User: The target is small ribosomal subunit protein bS16 from a Hydrogenedentes bacterium.

Target sequence: MATVIRLKRGGRTHDPYYRIVVMDSRERRQGKELDIIGYYQPKARPEPVTEINVEKLRYWLSIGAIPSDTVRSLMRKKGINKSQLLASQSQAS

Starting minibinder: SRARMRAIRAGLLEIVDAIGEILERRDDTSLDDVLDALKQKAATLVIEIEIGEEDLEDEEMLDILEESPEAGDPDVQELKELARKVIAQ

Folding the sequences together gives this model.
Amino acid sequence: MATVIRLKRGGRTHDPYYRIVVMDSRERRQGKELDIIGYYQPKARPEPVTEINVEKLRYWLSIGAIPSDTVRSLMRKKGINKSQLLASQSQAS
Amino acid sequence: SRARMRAIRAGLLEIVDAIGEILERRDDTSLDDVLDALKQKAATLVIEIEIGEEDLEDEEMLDILEESPEAGDPDVQELKELARKVIAQ
Repeated sequence: MATVIRLKRGGRTHDPYYRIVVMDSRERRQGKELDIIGYYQPKARPEPVTEINVEKLRYWLSIGAIPSDTVRSLMRKKGINKSQLLASQSQAS
Repeated sequence: SRARMRAIRAGLLEIVDAIGEILERRDDTSLDDVLDALKQKAATLVIEIEIGEEDLEDEEMLDILEESPEAGDPDVQELKELARKVIAQ
């Protein structure tokens, strides 16, 4: 009964592009995503591109969304720590 | 061995893409859990290589495929062949 954060492929056959999406864990692979919080372009030049909407990530994590192992690796790549992110939510822009 | 890690990363991306194609063309969803798990593990390895971390256990992907009750499935056999080629690099 939890929501999950995972990668969902978009883009074209020769140009992989992944969206970071939030889905209900009870939904099947083809189920509707609840939100799109970022993207990952593994073949971007000169280096892979990862973009994560930190405000959306904080929200979904704060209500118990479970990131997949792949999403956890992307968070680590971006220097995003779950405990630190949730603790810093009081830092308004 | 930067060149080797780049080749392994490229091969893992091919595996992720191959799994996606299999998931898209199959009407039978009986393999979806196994294929999703393999795809996630391969994608995780791609990102770990980007971070510059140590080699991951390539044999672990083969173990998942061989322990699967769908080990005789032609699509699973194709994925095993791709994984062996990546590991052989």

Advisor: Nothing here is measured; every structure and every effect on binding is a model's prediction.

User: Would D36->S with E48->D help or hurt the interaction with the target?

Advisor: Hurt, according to the prediction. Both sit in the binder's second helix, where D36 grazes target R29, while E48 hydrogen-bonds to target S73 and forms a salt bridge with R76. The variant has no reliable modelled placement, and this pair alone cannot show whether the lost charge or the shortened acid is responsible.

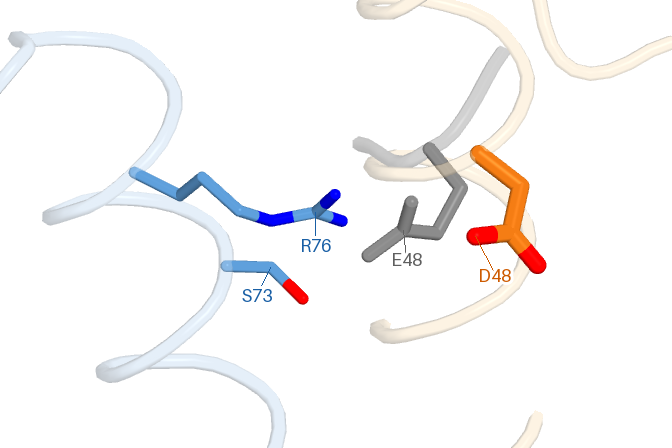
E48->D near target S73 and R76, overlaid on the earlier pose, with the old side chain gray, the new one orange and target residues blue. In every panel, a dashed line is a polar contact in that particular model; the text counts only contacts that most of the models share.

User: Consider L23->R. Does it raise, lower, or preserve binding?

Advisor: It lowers predicted binding sharply. L23, in the first helix, rests against target R29 and hydrogen-bonds to it through the backbone. An arginine there may repel R29 in this arrangement, though the variant docks too uncertainly to confirm that.

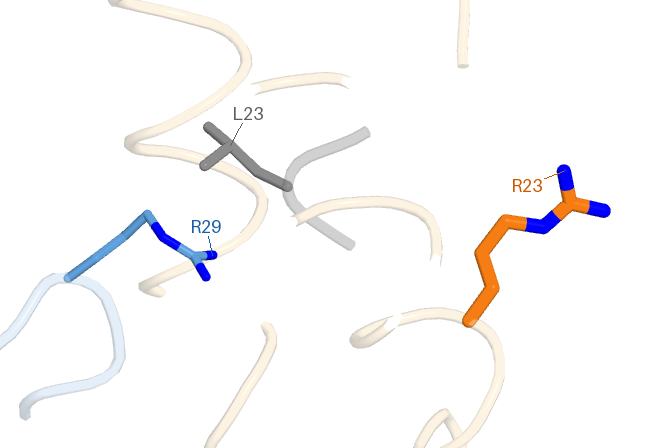
L23->R beside target R29, overlaid on the earlier pose.

User: Does D36->Y with T44->N make this a better binder?

Advisor: No, it is predicted to be a far worse one. T44, in the second helix, hydrogen-bonds to both the backbone and side chain of target T70. Asparagine may miss that geometry, or tyrosine may fit poorly near target R29. With no dependable pose, the cause stays open.

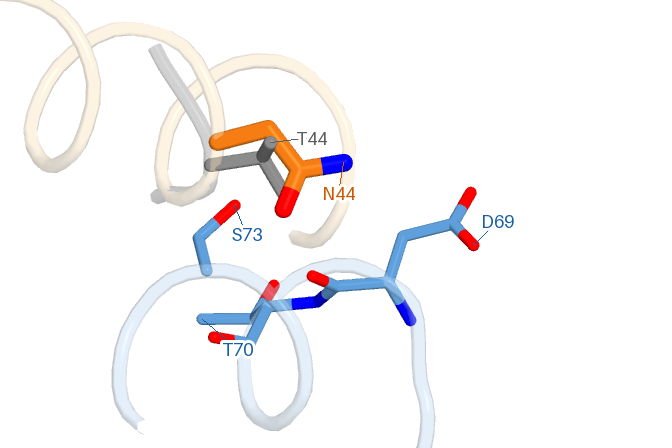
T44->N near target D69, T70 and S73, overlaid on the earlier pose.

User: How does binding shift, if at all, with D17->E and Q40->R?

Advisor: It shifts far downward in the model. Binder D17, in the first helix, forms a salt bridge with target R9, and the backbone of Q40, in the second, hydrogen-bonds to target T70. Glutamate lengthens the acid, and arginine brings positive charge toward an already basic surface. Either could explain why no convincing complex emerges.

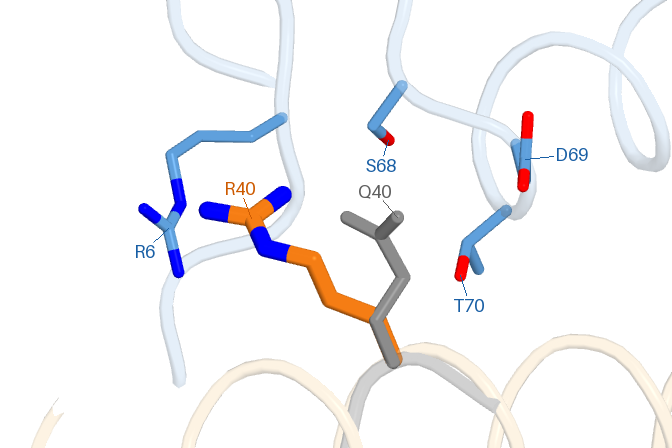
Q40->R near target R6, S68, D69 and T70, overlaid on the earlier pose.

User: Would E48->D alone help or hurt?

Advisor: Neither, really: predicted binding is about the same, and the starting design remains the current lead. The shorter acid keeps the salt bridge with target R76 and loses the hydrogen bond to S73, which therefore seems dispensable. This points to D36->S, alone or in combination, as the trouble in the first variant.

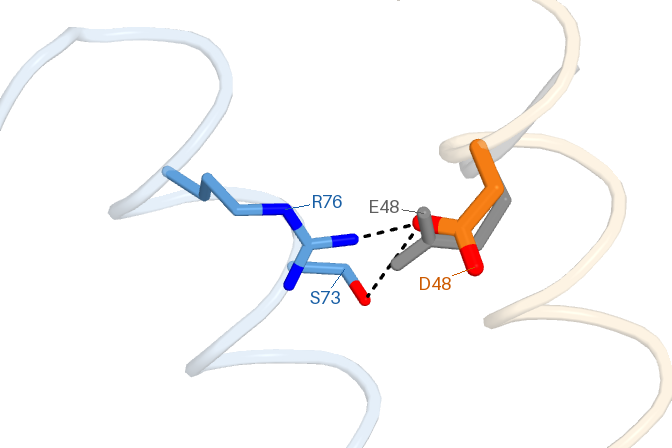
E48->D with target S73 and R76.

User: Consider R9->Y in the binder. Does it raise, lower, or preserve binding?

Advisor: It lowers computed binding greatly. Binder R9 reaches from the first helix to hydrogen-bond with the backbone of target P42. A rigid, neutral tyrosine probably cannot reproduce that contact, and the model finds no clear placement for the variant.

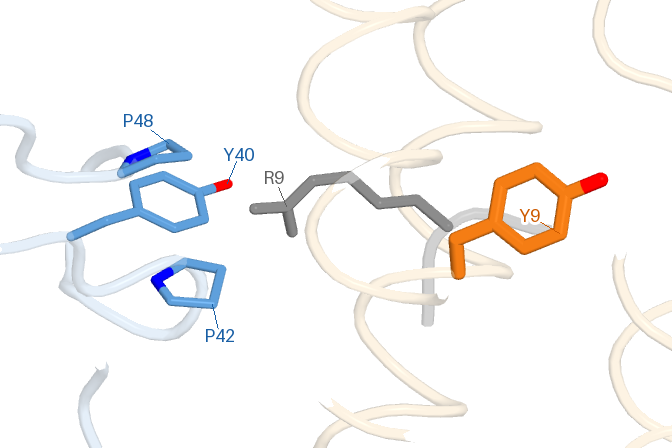
Binder R9->Y with target Y40, P42 and P48.

User: Does R9->Q make it a better binder?

Advisor: No, a much worse one by prediction, again without a trustworthy pose. Glutamine is flexible and can donate hydrogen bonds, but it is shorter and uncharged. Together with the tyrosine result, this suggests that arginine's reach or charge matters near target P42.

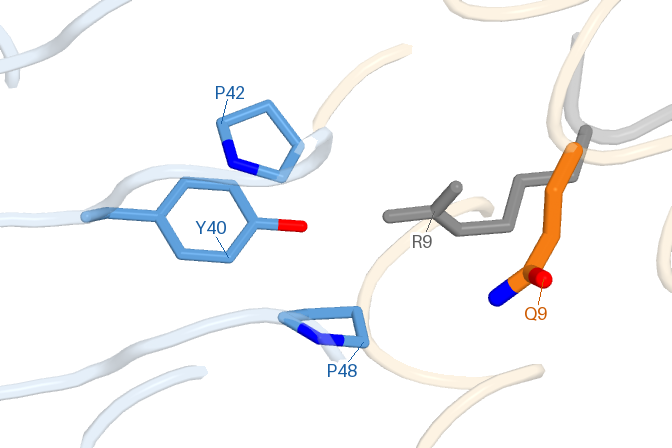
Binder R9->Q with target Y40, P42 and P48.

User: Can you tell me how binding shifts with T44->R and I51->W?

Advisor: It is expected to shift steeply downward. Binder T44 hydrogen-bonds to target T70, and I51, further along the second helix, lies against target R76 and K77. Both replacements are much bulkier, so crowding is plausible, but the docking is uncertain and neither can be singled out.

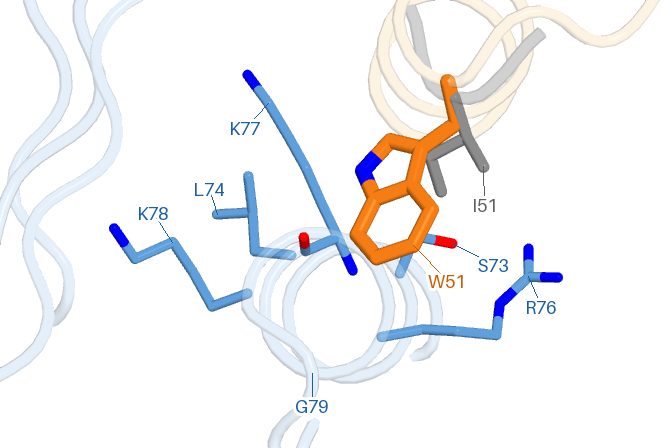
I51->W near target S73, L74, R76, K77, K78 and G79, overlaid on the earlier pose.

User: Would I47->L help or hurt the interaction?

Advisor: Hurt, and badly, the model says. I47, in the second helix, nestles among target Y40, S73 and L74. Leucine is equally large and similarly hydrophobic but branches further from the backbone. The variant has no settled pose, suggesting that this patch is sensitive to shape.

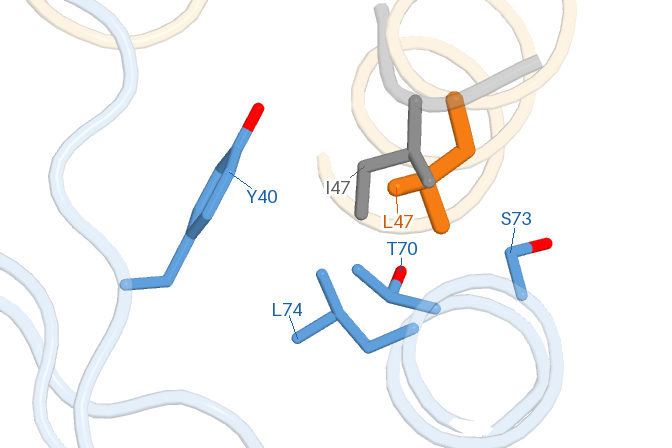
I47->L near target Y40, T70, S73 and L74, overlaid on the earlier pose.

User: Consider K39->S. Does it raise, lower, or preserve binding?

Advisor: It raises predicted binding greatly, and this variant becomes the current lead. K39, in the second helix, has no consistent partner, whereas serine hydrogen-bonds to target Y18. Removing a long, positive side chain may also let the binder sit more comfortably against the basic target.

Contacts along the first helix change too. Binder V16 now meets target P16, and D17 trades its salt bridge with target R9 for one with K43 while settling against H14. Binder L23 loses its packing and backbone hydrogen bond with target R29.

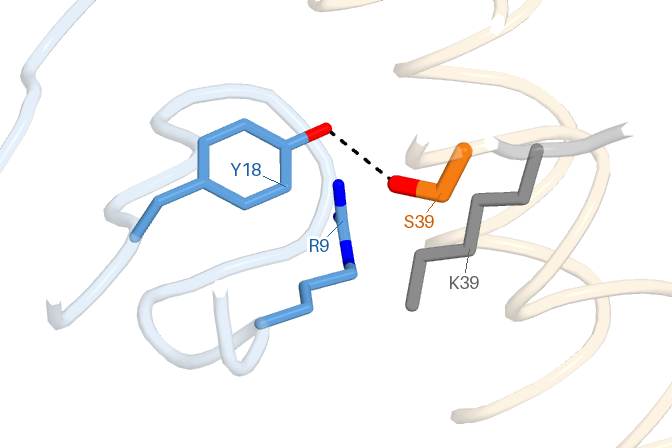
K39->S with target R9 and Y18.

User: Does adding D36->E and E48->S make the current lead a better binder?

Advisor: No, a far worse one in the prediction. In the current lead, D36 forms salt bridges with target R6 and R29. Glutamate keeps the bridge to R6 and still touches R29, but loses the bridge there. Binder E48 only brushes target S73 and R76, and serine makes no lasting contact. Packing also disappears between binder Q40 and target L7, and between binder I47 and target K77. Aspartate's length may suit the arginine pair, though neither mutation is isolated.

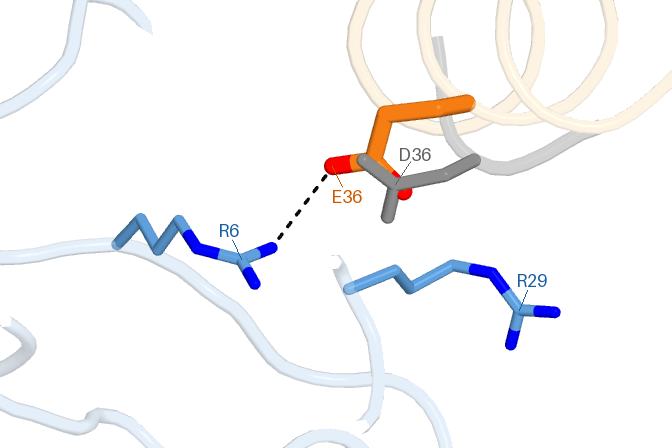
D36->E with target R6 and R29.

User: How does binding shift, if at all, with D17->Q and I51->T?

Advisor: Modelled binding shifts far below the current lead's. Binder D17 hydrogen-bonds to target H14 and pairs with K43, while neutral glutamine merely skims T13 and H14. The smaller threonine at 51 keeps contact with target K77 but not R76, and binder E53 loses its salt bridge to R76. Both helices give up contacts, so either mutation could account for the drop.

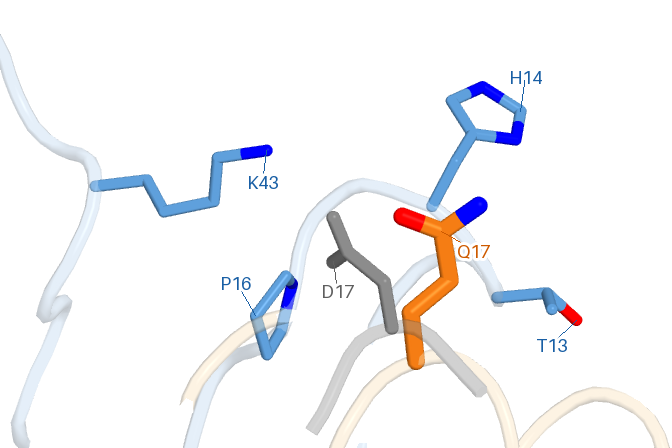
D17->Q with target T13, H14, P16 and K43.

User: Would Q40->L help or hurt?

Advisor: Hurt, by a large predicted margin. Binder Q40 lies against target L7 and hydrogen-bonds to its backbone, while its own backbone bonds to target T70. Leucine packs against target L7 and Y18, but the hydrogen bonds vanish. Nonpolar contact apparently cannot replace the amide's anchoring.

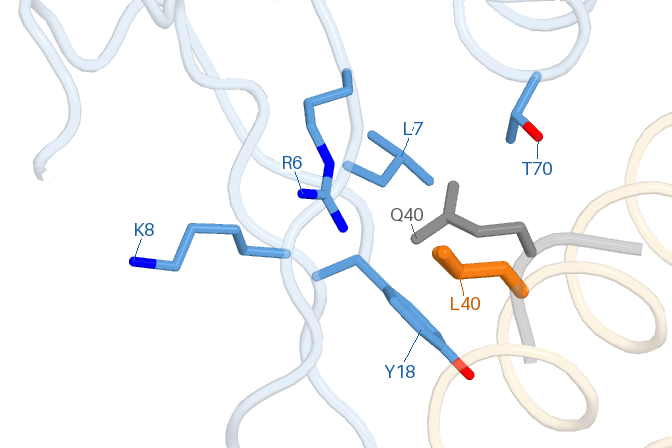
Q40->L with target R6, L7, K8, Y18 and T70.

User: Consider T44->Y. Does it raise, lower, or preserve binding?

Advisor: It lowers expected binding. The ring leans on target D69 and T70 but gives up threonine's hydrogen bond to T70. Binder E48 gains a salt bridge with target R76, and I51 gains contact with target S73. However, binder D17 parts from target H14, and I47 from target K77. The larger residue seems to nudge the interface, costing more than it adds.

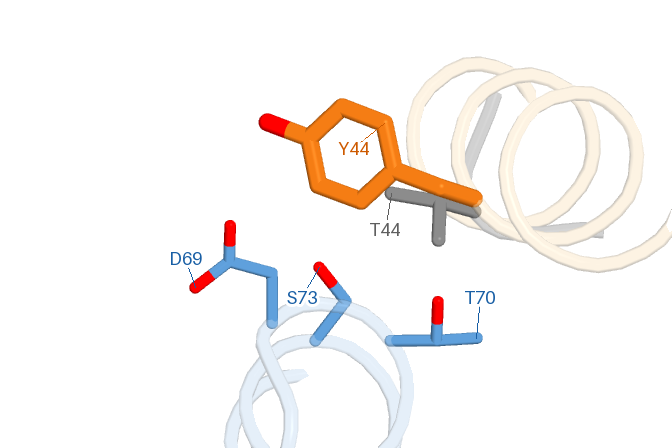
T44->Y with target D69, T70 and S73.

User: Does D17->L with I51->D make this a better binder?

Advisor: No, it is computed to be much worse. Leucine at 17 touches target H14, D15 and P16, but forfeits the hydrogen bond to H14 and the salt bridge with K43. Aspartate at 51 swaps packing against target R76 for a salt bridge and still touches K77. The new contacts do not appear to make up for the old ones, though each mutation's share is unknown.

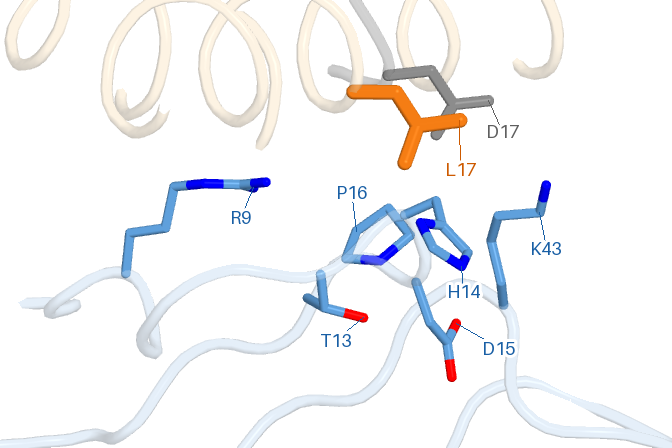
D17->L with target R9, T13, H14, D15, P16 and K43.

User: Can you tell me how binding shifts with L23->R and V46->L?

Advisor: Predicted binding shifts upward, making this the current lead. Position 23 only grazes target R9, before and after. In the second helix, V46 lightly touches target Y40, and leucine brushes P42 as well. The backbone of binder V16 gains a hydrogen bond to target R9, but the mutated residues' own contacts do not explain the gain, and neither can take the credit.

L23->R alone is strongly disfavored in the starting design, where position 23 lies against target R29. That contact is gone after K39->S, which may be why arginine is now tolerated.

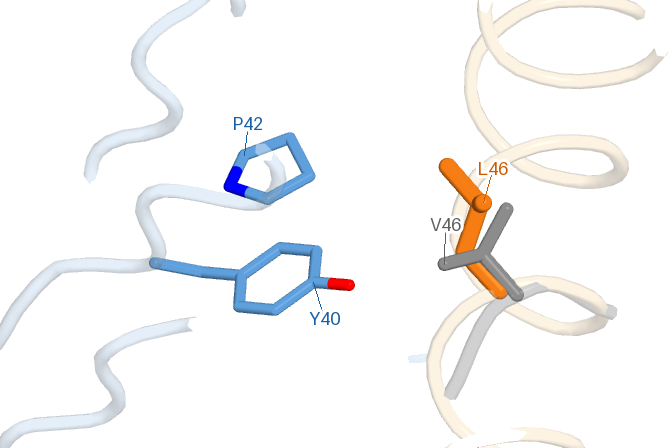
V46->L with target Y40 and P42.

User: Which design comes out best, and what does this target want from a binder?

Advisor: The best carries L23->R, K39->S and V46->L. It is predicted to bind far better than the start, with a confidently modelled interface.

Final sequence: SRARMRAIRAGLLEIVDAIGEIRERRDDTSLDDVLDALSQKAATLLIEIEIGEEDLEDEEMLDILEESPEAGDPDVQELKELARKVIAQ

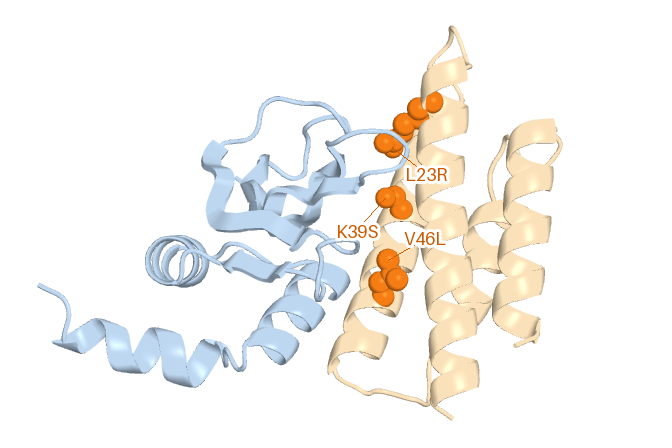
The whole final complex, with the target pale blue, the binder pale orange and the side chains from L23->R, K39->S and V46->L as orange spheres.

The predictions favor acids facing the target's basic residues: binder D17 at K43, D32 and D33 at R29, D36 at R6, and E50 at K77. They also favor well-placed hydrogen bonds: a small serine at 39 for target Y18, glutamine at 40 for the L7 backbone, threonine at 44 for T70, and arginine at 9 for the P42 backbone. Isoleucine at 47 suits the patch formed by target Y40, S73, L74 and K77, with binder I51 alongside on R76 and K77. Support for keeping D17, D36 and I51 is less direct, since they change only in paired mutations, while position 48 tolerates a shorter acid in the starting design.

The predictions disfavor lysine at 39, leucine at 40 or 47, tyrosine at 44, and tyrosine or glutamine at 9. Positive charge right beside target R29 also looks best avoided, although a mutation disfavored in one arrangement can be acceptable once the surrounding contacts change.